The site on this bacterial endonuclease posed a mixed chemical problem: hydrophobic side chains from a short sheet and the neighbouring helices lay beside exposed backbone and acidic residues. A binder had to cover the greasy surface while accommodating the polar groups around it.

Target sequence: MKQPCVYIMSNRRDGALYVGVTSNLVQRVWQHRSGEASGFTRRYGLHRLVWFESCEEMTSAIEREKQLKAGPRRRKVALIEQTNPEWRDLFDDIVG

Starting nanobody sequence: QVQLQESGGGLVQPGGSLRLSCAASGRTGGLNTAGWFRQAPGKGREFVASILWVGGRTDYTDSVKGRFTISRDNAKNTMYLQMNNLKPEDTATYYCARSRSLSLRRSPSDYDHWGQGTQVTVSS

Predicted starting complex, target first:
Amino acid sequence: MKQPCVYIMSNRRDGALYVGVTSNLVQRVWQHRSGEASGFTRRYGLHRLVWFESCEEMTSAIEREKQLKAGPRRRKVALIEQTNPEWRDLFDDIVG
Amino acid sequence: QVQLQESGGGLVQPGGSLRLSCAASGRTGGLNTAGWFRQAPGKGREFVASILWVGGRTDYTDSVKGRFTISRDNAKNTMYLQMNNLKPEDTATYYCARSRSLSLRRSPSDYDHWGQGTQVTVSS
Repeated sequence: MKQPCVYIMSNRRDGALYVGVTSNLVQRVWQHRSGEASGFTRRYGLHRLVWFESCEEMTSAIEREKQLKAGPRRRKVALIEQTNPEWRDLFDDIVG
Repeated sequence: QVQLQESGGGLVQPGGSLRLSCAASGRTGGLNTAGWFRQAPGKGREFVASILWVGGRTDYTDSVKGRFTISRDNAKNTMYLQMNNLKPEDTATYYCARSRSLSLRRSPSDYDHWGQGTQVTVSS
């Protein structure tokens, strides 16, 4: 099932952040966790899904991704802490 | 602003089936969790089912497991509740709701947007 979304990977509470966009979050996060999605997340061990946001269309998701990448770290941290203040790995929540 | 509108309620005999729809209009990005609640006269709103919009993980209250199925169609921006083997105790007003939460929620207070409700009556 195709579901556009923007997501943030990290390695620990208040850790390094990677912003991505996908239409299949479960598959994409699994790829990050296995080290097969991105050299950056593999290199820095960013395997924890700490935030995501559903989007209506891929074009909206891409624009949201660009907004977050262009903005300051504190904005991304605020988004994470509003809904996931403990920076839990959300992967088990989405795979159910 | 988002608006939710339920449809598909009605009168049905015990053992029958109904399919409820919840169509969303307006901006729904970031409304990551969706749910169905029901309210019988003189009672509070009771959790029925919920679904994560991304990934599709579901949760059900015990009394509806195996009989009700929650689903969604992202292209139509619509959530559904398929209700099979209906019983008189399922009689209630059914409400759909959406939340920005990143996890499934059972409490009405965790939901930010609500529909107007649709009546389901299961005749004895």

Residues are numbered sequentially along each chain, without an antibody numbering scheme. All structures and binding effects described here were computed, not measured.

At the start, the binder's Thr28, Gly30 and Asn32 in CDR1 hydrogen-bonded to the target's Ser54 and Glu56. Its Leu52 and Val54 in CDR2, and Leu102 in CDR3, covered hydrophobic surface. Each trial was compared with the reference, the best design up to that point.

For the V54I variant, the predicted binding affinity declined. The binder's Val54 had sat against the target's Cys5, Leu25, Phe52 and Ser54, and isoleucine kept these contacts while also reaching Gln3. The extra methylene may have crowded a space that valine already filled.

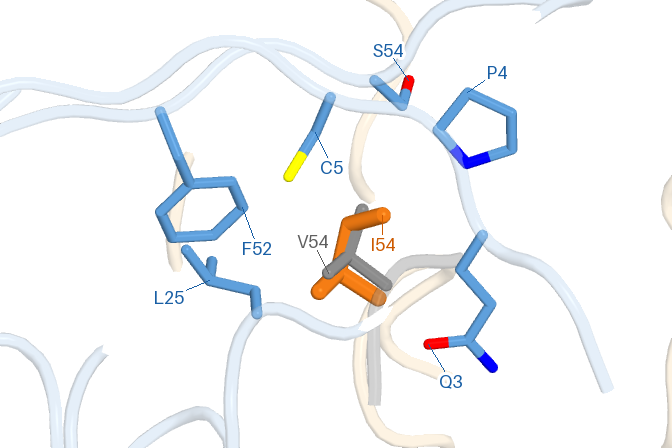
V54I beside the target's Cys5, Leu25 and Phe52, with the old side chain gray, the new one orange and target residues blue. In every panel, a dashed line is a polar contact in that particular model; the discussion ignores those that don't recur across predictions.

The complex with the binder bearing G30S and R57S was predicted to be looser than with the reference. In CDR1, Gly30's backbone hydrogen bond to the target's Ser54 passed to Gly29, and Thr28 lost its bonds to the target's Glu56. In CDR2, Ser57 bonded to the backbone of the target's Val95, whereas arginine had rested on Gly96. The disturbed CDR1 was a plausible cause, though neither mutation was tested alone.

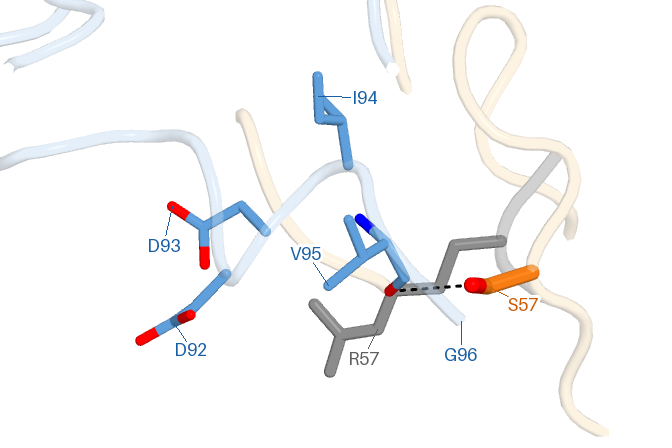
R57S beside the target's Asp92 to Gly96.

G29T with I51F gave a better predicted binder. Gly29 had only grazed the target, but threonine lay against its Glu53 and hydrogen-bonded to its Glu56. The binder's Arg100 also gained a salt bridge to Glu53, and its Asn74 a hydrogen bond to Gln3. Position 51 in CDR2 made no lasting contact before or after, although an effect on loop shape remained possible. Both mutations were carried forward.

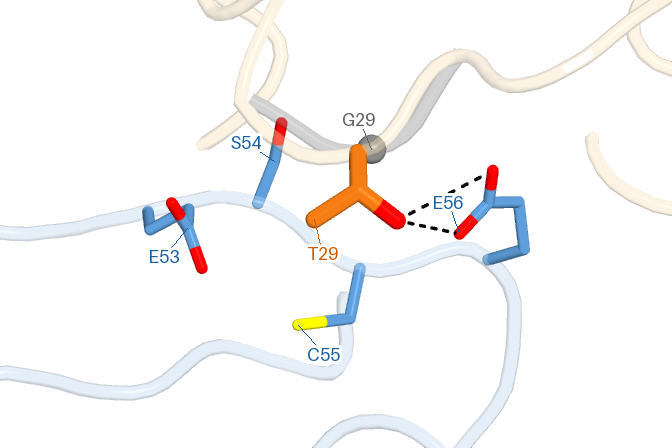
G29T beside the target's Glu53 to Glu56.

Adding L52D and L102W resulted in a large predicted loss of binding. The binder's Leu52 had covered the target's Ile94, and Leu102 its Trp51, Phe52, Thr83 and Leu90. The variant could not be placed reliably on the target. A carboxylate on greasy surface or a bulky indole in a leucine-sized space could each have been responsible.

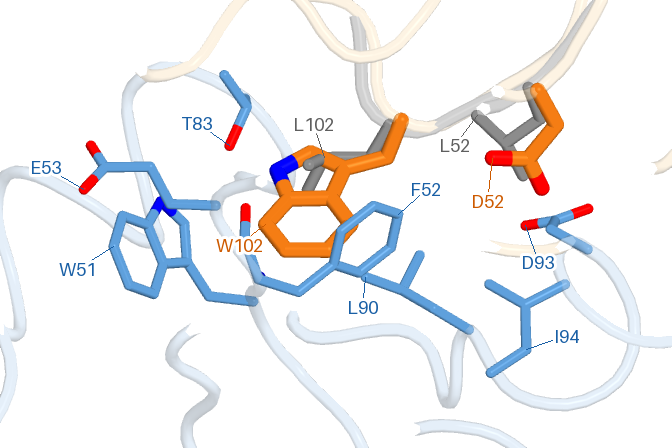
L102W and L52D, laid onto the earlier pose, near the target's Trp51, Phe52, Leu90 and Ile94.

For the variant with W53Q and R57H, the computed affinity fell. Gln53 in CDR2 met the target's Gln3 and Ser54, where tryptophan had only brushed Gln3. His57 rested on the target's Gly96 but lacked the bond that arginine now made to the Asp92 backbone. The binder's Arg100 also lost its salt bridge, and these polar losses may have outweighed the added packing.

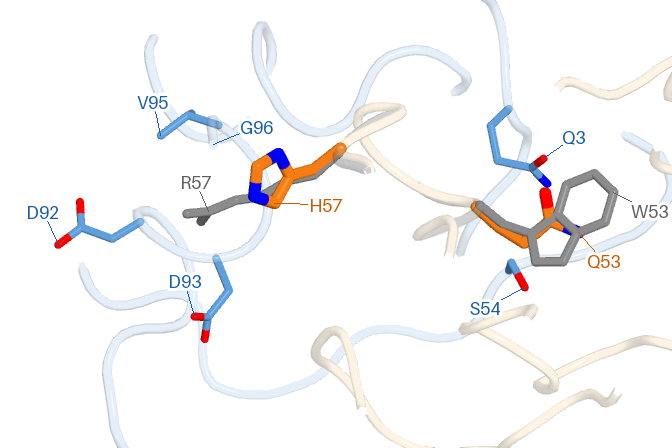
R57H and W53Q near the target's Gln3, Ser54, Asp92 and Gly96.

With T29R and W53L, the modelled complex was likely tighter than the reference complex. Arg29 gave up threonine's bonds to the target's Glu56, stretched along Cys55 and Arg64, and formed a salt bridge with Glu53, which the binder's Arg100 released. Leu53 settled against the target's Gln3. Either change may have helped, despite the like charge of Arg64 nearby, and both entered the reference.

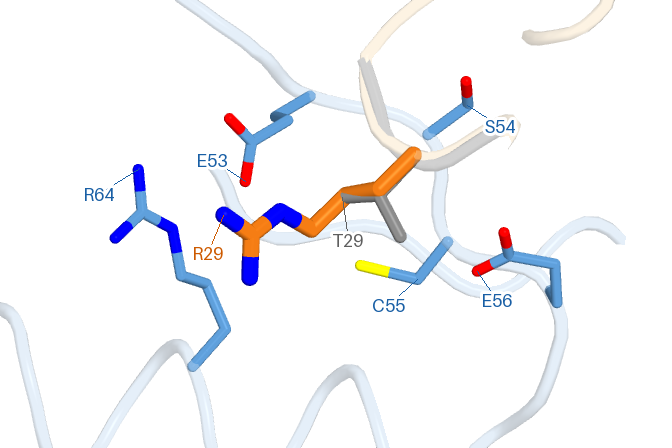
T29R beside the target's Glu53, Cys55 and Arg64.

V54I with S103K made a worse predicted binder. Ile54 again touched more of the target than valine, now including Ile94. Lys103 in CDR3 added a salt bridge to the target's Asp93, which serine had simply leaned on, while the binder's Arg57 lost its bond to the Asp92 backbone. The result was consistent with crowding by isoleucine and left lysine's own effect unknown.

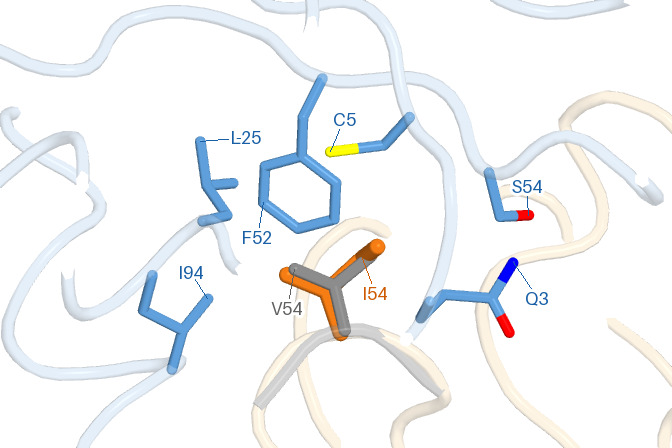
V54I among the target's Gln3, Cys5, Leu25, Phe52 and Ile94.

When the binder took on V54T, the result was a steep loss of predicted binding. Valine had nestled against the target's Cys5, Leu25 and Phe52, but with threonine no dependable pose emerged. The two side chains are close in size, so the likely cost was burying a hydroxyl among nonpolar groups.

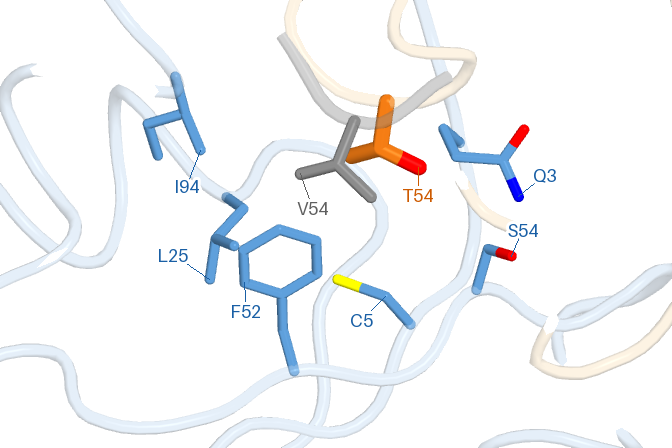
V54T, laid onto the earlier pose, near the target's Cys5, Leu25 and Phe52.

For the L31N variant, the expected affinity dropped. Both leucine and asparagine at this CDR1 position merely skimmed the target's Ser54, so the contacts did not explain the result. Leucine may have supported the loop's shape.

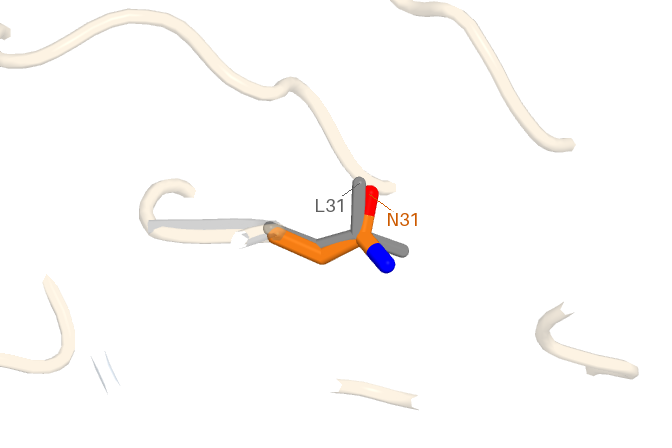
L31N, with no target residue close enough to be drawn.

The complex carrying G30S and L102I was predicted to be far looser than the reference complex. Ser30 kept the backbone bond to the target's Ser54 and added contact with Glu53. Ile102 retained the target's Phe52, Thr83 and Leu90 but traded Trp51 for Asn84, and the binder's Arg57 lost a bond to the Asp93 backbone. Isoleucine's earlier branch point may have fitted poorly, but serine could also have strained CDR1.

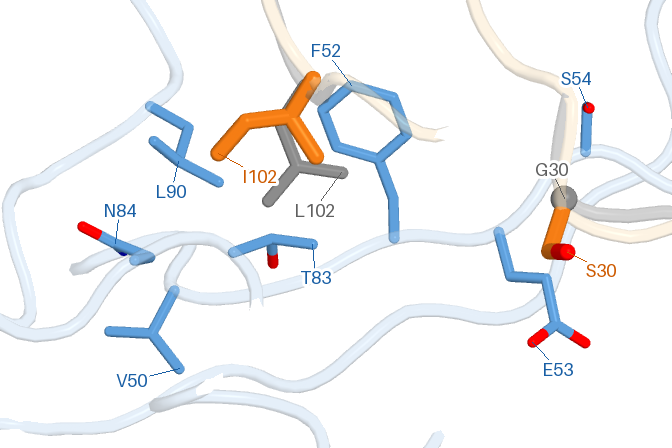
L102I and G30S near the target's Phe52, Glu53, Ser54, Thr83 and Leu90.

N32I gave a much worse predicted binder. Asn32 had lain on the target's Phe52 while hydrogen-bonding to both the backbone and side chain of its Ser54. Isoleucine cannot supply those bonds, which probably explained why the variant found no settled position.

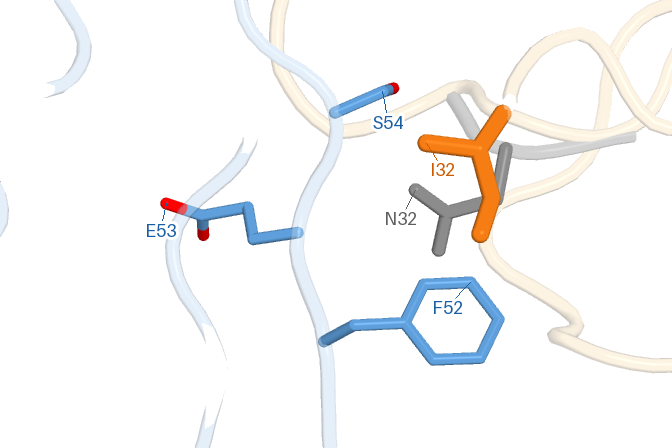
N32I, laid onto the earlier pose, beside the target's Phe52, Glu53 and Ser54.

Introducing G55S brought an improvement in predicted binding. Gly55 in CDR2 had hardly reached the target's Val26 and Ile94, whereas serine fitted against Ile94 and hydrogen-bonded to its backbone. The binder's Arg57 also came to rest on the target's Asp93. A small polar side chain seemed to suit this exposed backbone, and the mutation joined the reference.

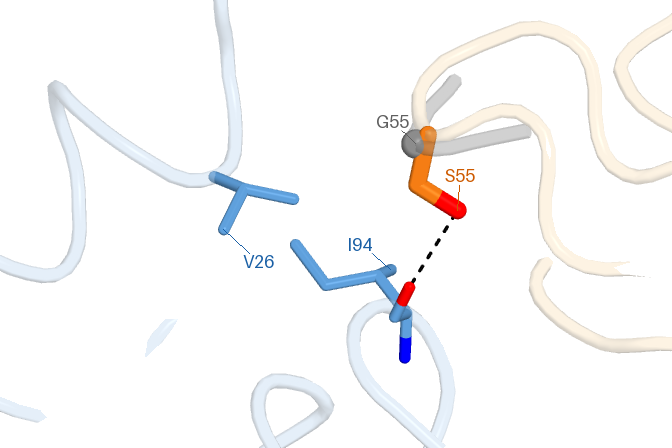
G55S beside the target's Val26 and Ile94.

For the L52T variant, the computed affinity fell sharply. The binder's Leu52 had spanned the target's Phe52 and Ile94, and the shorter, more polar threonine held neither. The binder's Val54 picked up contact with Ile94, but this apparently could not replace leucine's hydrophobic cover.

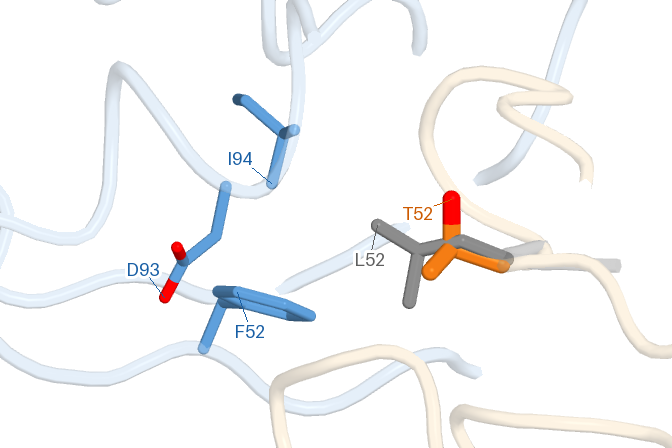
L52T near the target's Phe52, Asp93 and Ile94.

With S55T, the modelled complex was likely looser than the reference complex. Threonine preserved the bond to the backbone of the target's Ile94 and also touched Val26. However, the binder's Leu53 left the target's Gln3 and its Arg57 stopped packing against Asp93, suggesting that the added methyl displaced CDR2.

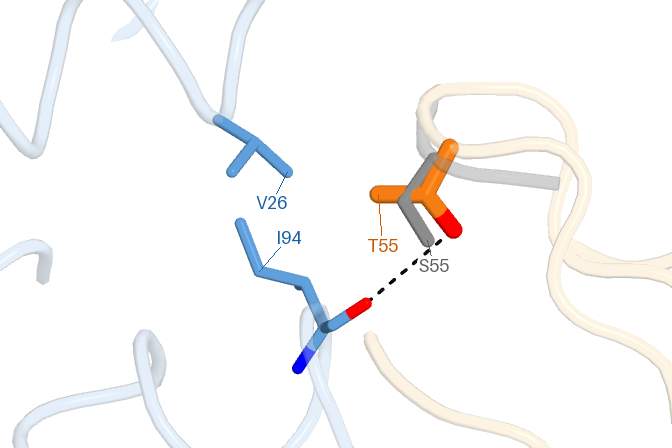
S55T beside the target's Val26 and Ile94.

R29T with S55D produced a far worse predicted binder. Thr29 hydrogen-bonded to the target's Glu56 and ceded the Glu53 salt bridge to the binder's Arg100. Asp55 still touched the target's Ile94 but lost the backbone bond, as expected of a carboxylate with no hydrogen to donate. The binder's Leu52, Arg57 and Ser103 also shed contacts near the target's C-terminus. Aspartate was a likely contributor, though its share was not isolated.

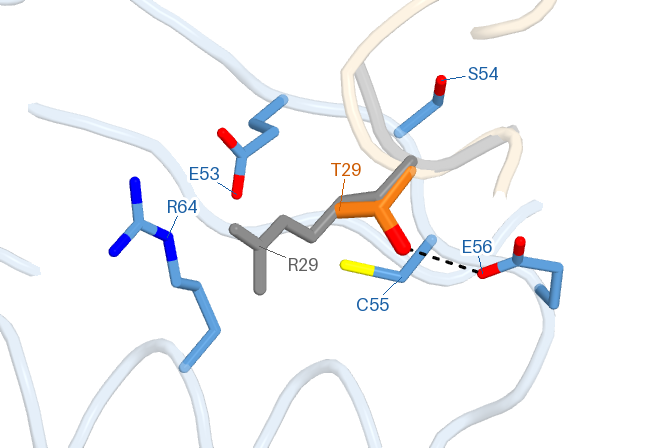
R29T beside the target's Glu53, Glu56 and Arg64.

Giving the binder G30L and S55M led to a large loss of predicted binding, with no trustworthy pose. Gly30 and Ser55 had each bonded to target backbone, at Ser54 and Ile94 respectively. Either larger side chain could have prevented such a close approach.

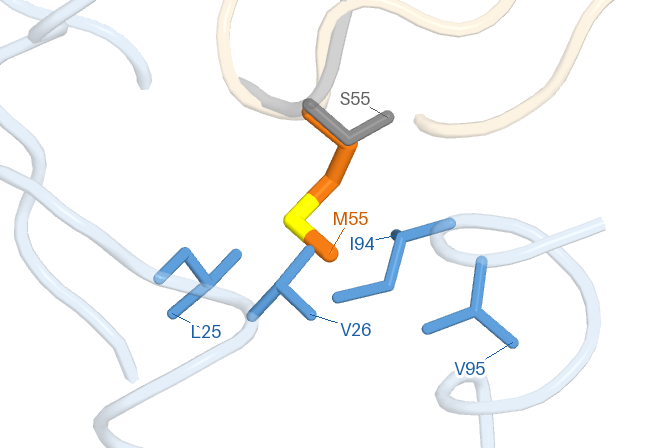
S55M, laid onto the earlier pose, near the target's Leu25, Val26, Ile94 and Val95.

For the variant with R29F and N32G, the expected affinity declined steeply, and its placement was uncertain. The mutations removed both Arg29's charge, which had paired with the target's Glu53, and Asn32's amide, which had bonded to its Ser54. Given the N32I result, losing the amide may have been enough.

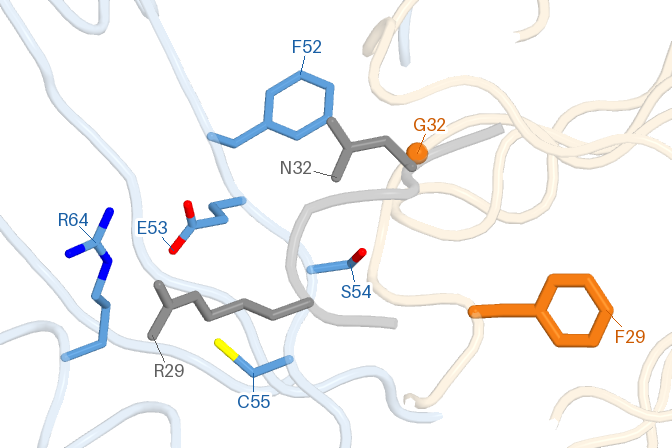
R29F and N32G, laid onto the earlier pose, near the target's Phe52, Glu53, Ser54 and Arg64.

The complex bearing R29E and R57L was predicted to be about as tight as the reference complex, and the reference was kept. Glu29 lost the salt bridge to the target's Glu53 but stayed on Cys55 and bonded to the Glu56 backbone, despite that residue's like charge. Leu57 exchanged arginine's contacts with the target's Asp93 for packing on Val95, keeping Gly96. Either both positions were tolerant or the two effects cancelled.

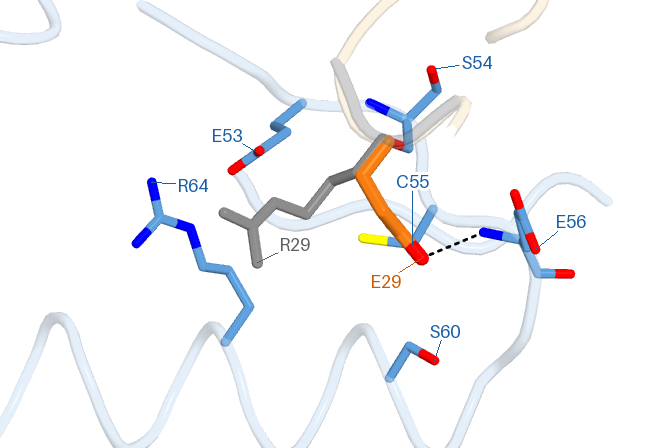
R29E beside the target's Glu53, Cys55, Glu56 and Arg64.

S55N gave a much worse predicted binder. Asparagine kept serine's contact and backbone bond with the target's Ile94, but the binder's Leu52 came away from Ile94, and its Arg57 and Ser103 lost packing against Asp93. As with threonine, a larger side chain seemed to preserve the bond at its neighbours' expense.

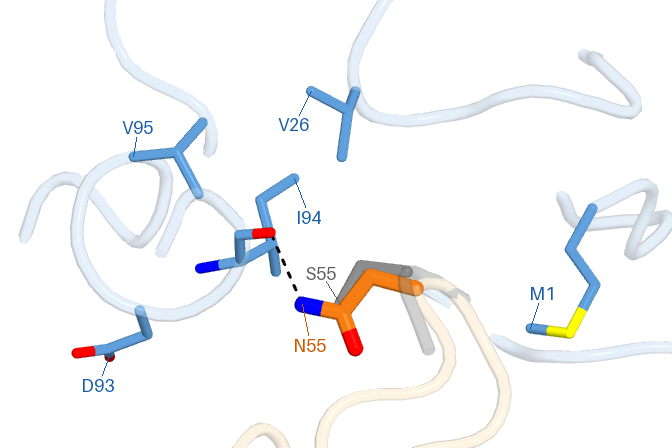
S55N near the target's Val26, Asp93 and Ile94.

The best design overall was the reference established by G55S. It carried G29R (by way of threonine), I51F, W53L and G55S, had a confidently modelled interface, and was predicted to bind far better than the start.

Final sequence: QVQLQESGGGLVQPGGSLRLSCAASGRTRGLNTAGWFRQAPGKGREFVASFLLVSGRTDYTDSVKGRFTISRDNAKNTMYLQMNNLKPEDTATYYCARSRSLSLRRSPSDYDHWGQGTQVTVSS

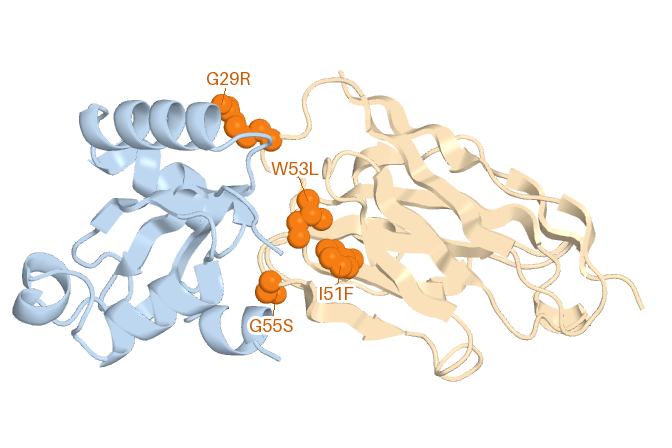
The final complex, with the target pale blue, the binder pale orange and side chains that differ from the start as orange spheres.

The predictions favored closely fitted aliphatic side chains over the target's hydrophobic surface: binder Val54 against Cys5, Leu25 and Phe52, binder Leu52 across Phe52 and Ile94, and binder Leu102 against Trp51, Phe52, Thr83 and Leu90. Polar replacements at 52 and 54 were disfavored, as was extra bulk at 54. The case for Leu102 rested on paired mutations.

At the polar rim, the predictions favored the binder's Asn32 for bonding to the target's Ser54, and its small, hydroxyl-bearing Ser55 for the Ile94 backbone. Every variant with a residue larger than serine at 55 fared worse. Gly30 and Leu31 were also best retained, although glycine was only replaced in pairs. Binder positions 29 and 57 appeared more open, with arginines serving near the target's Glu53 and Asp93 but not proving essential. Above all, the predictions argued against added bulk or extra contacts that unsettled the surrounding fit.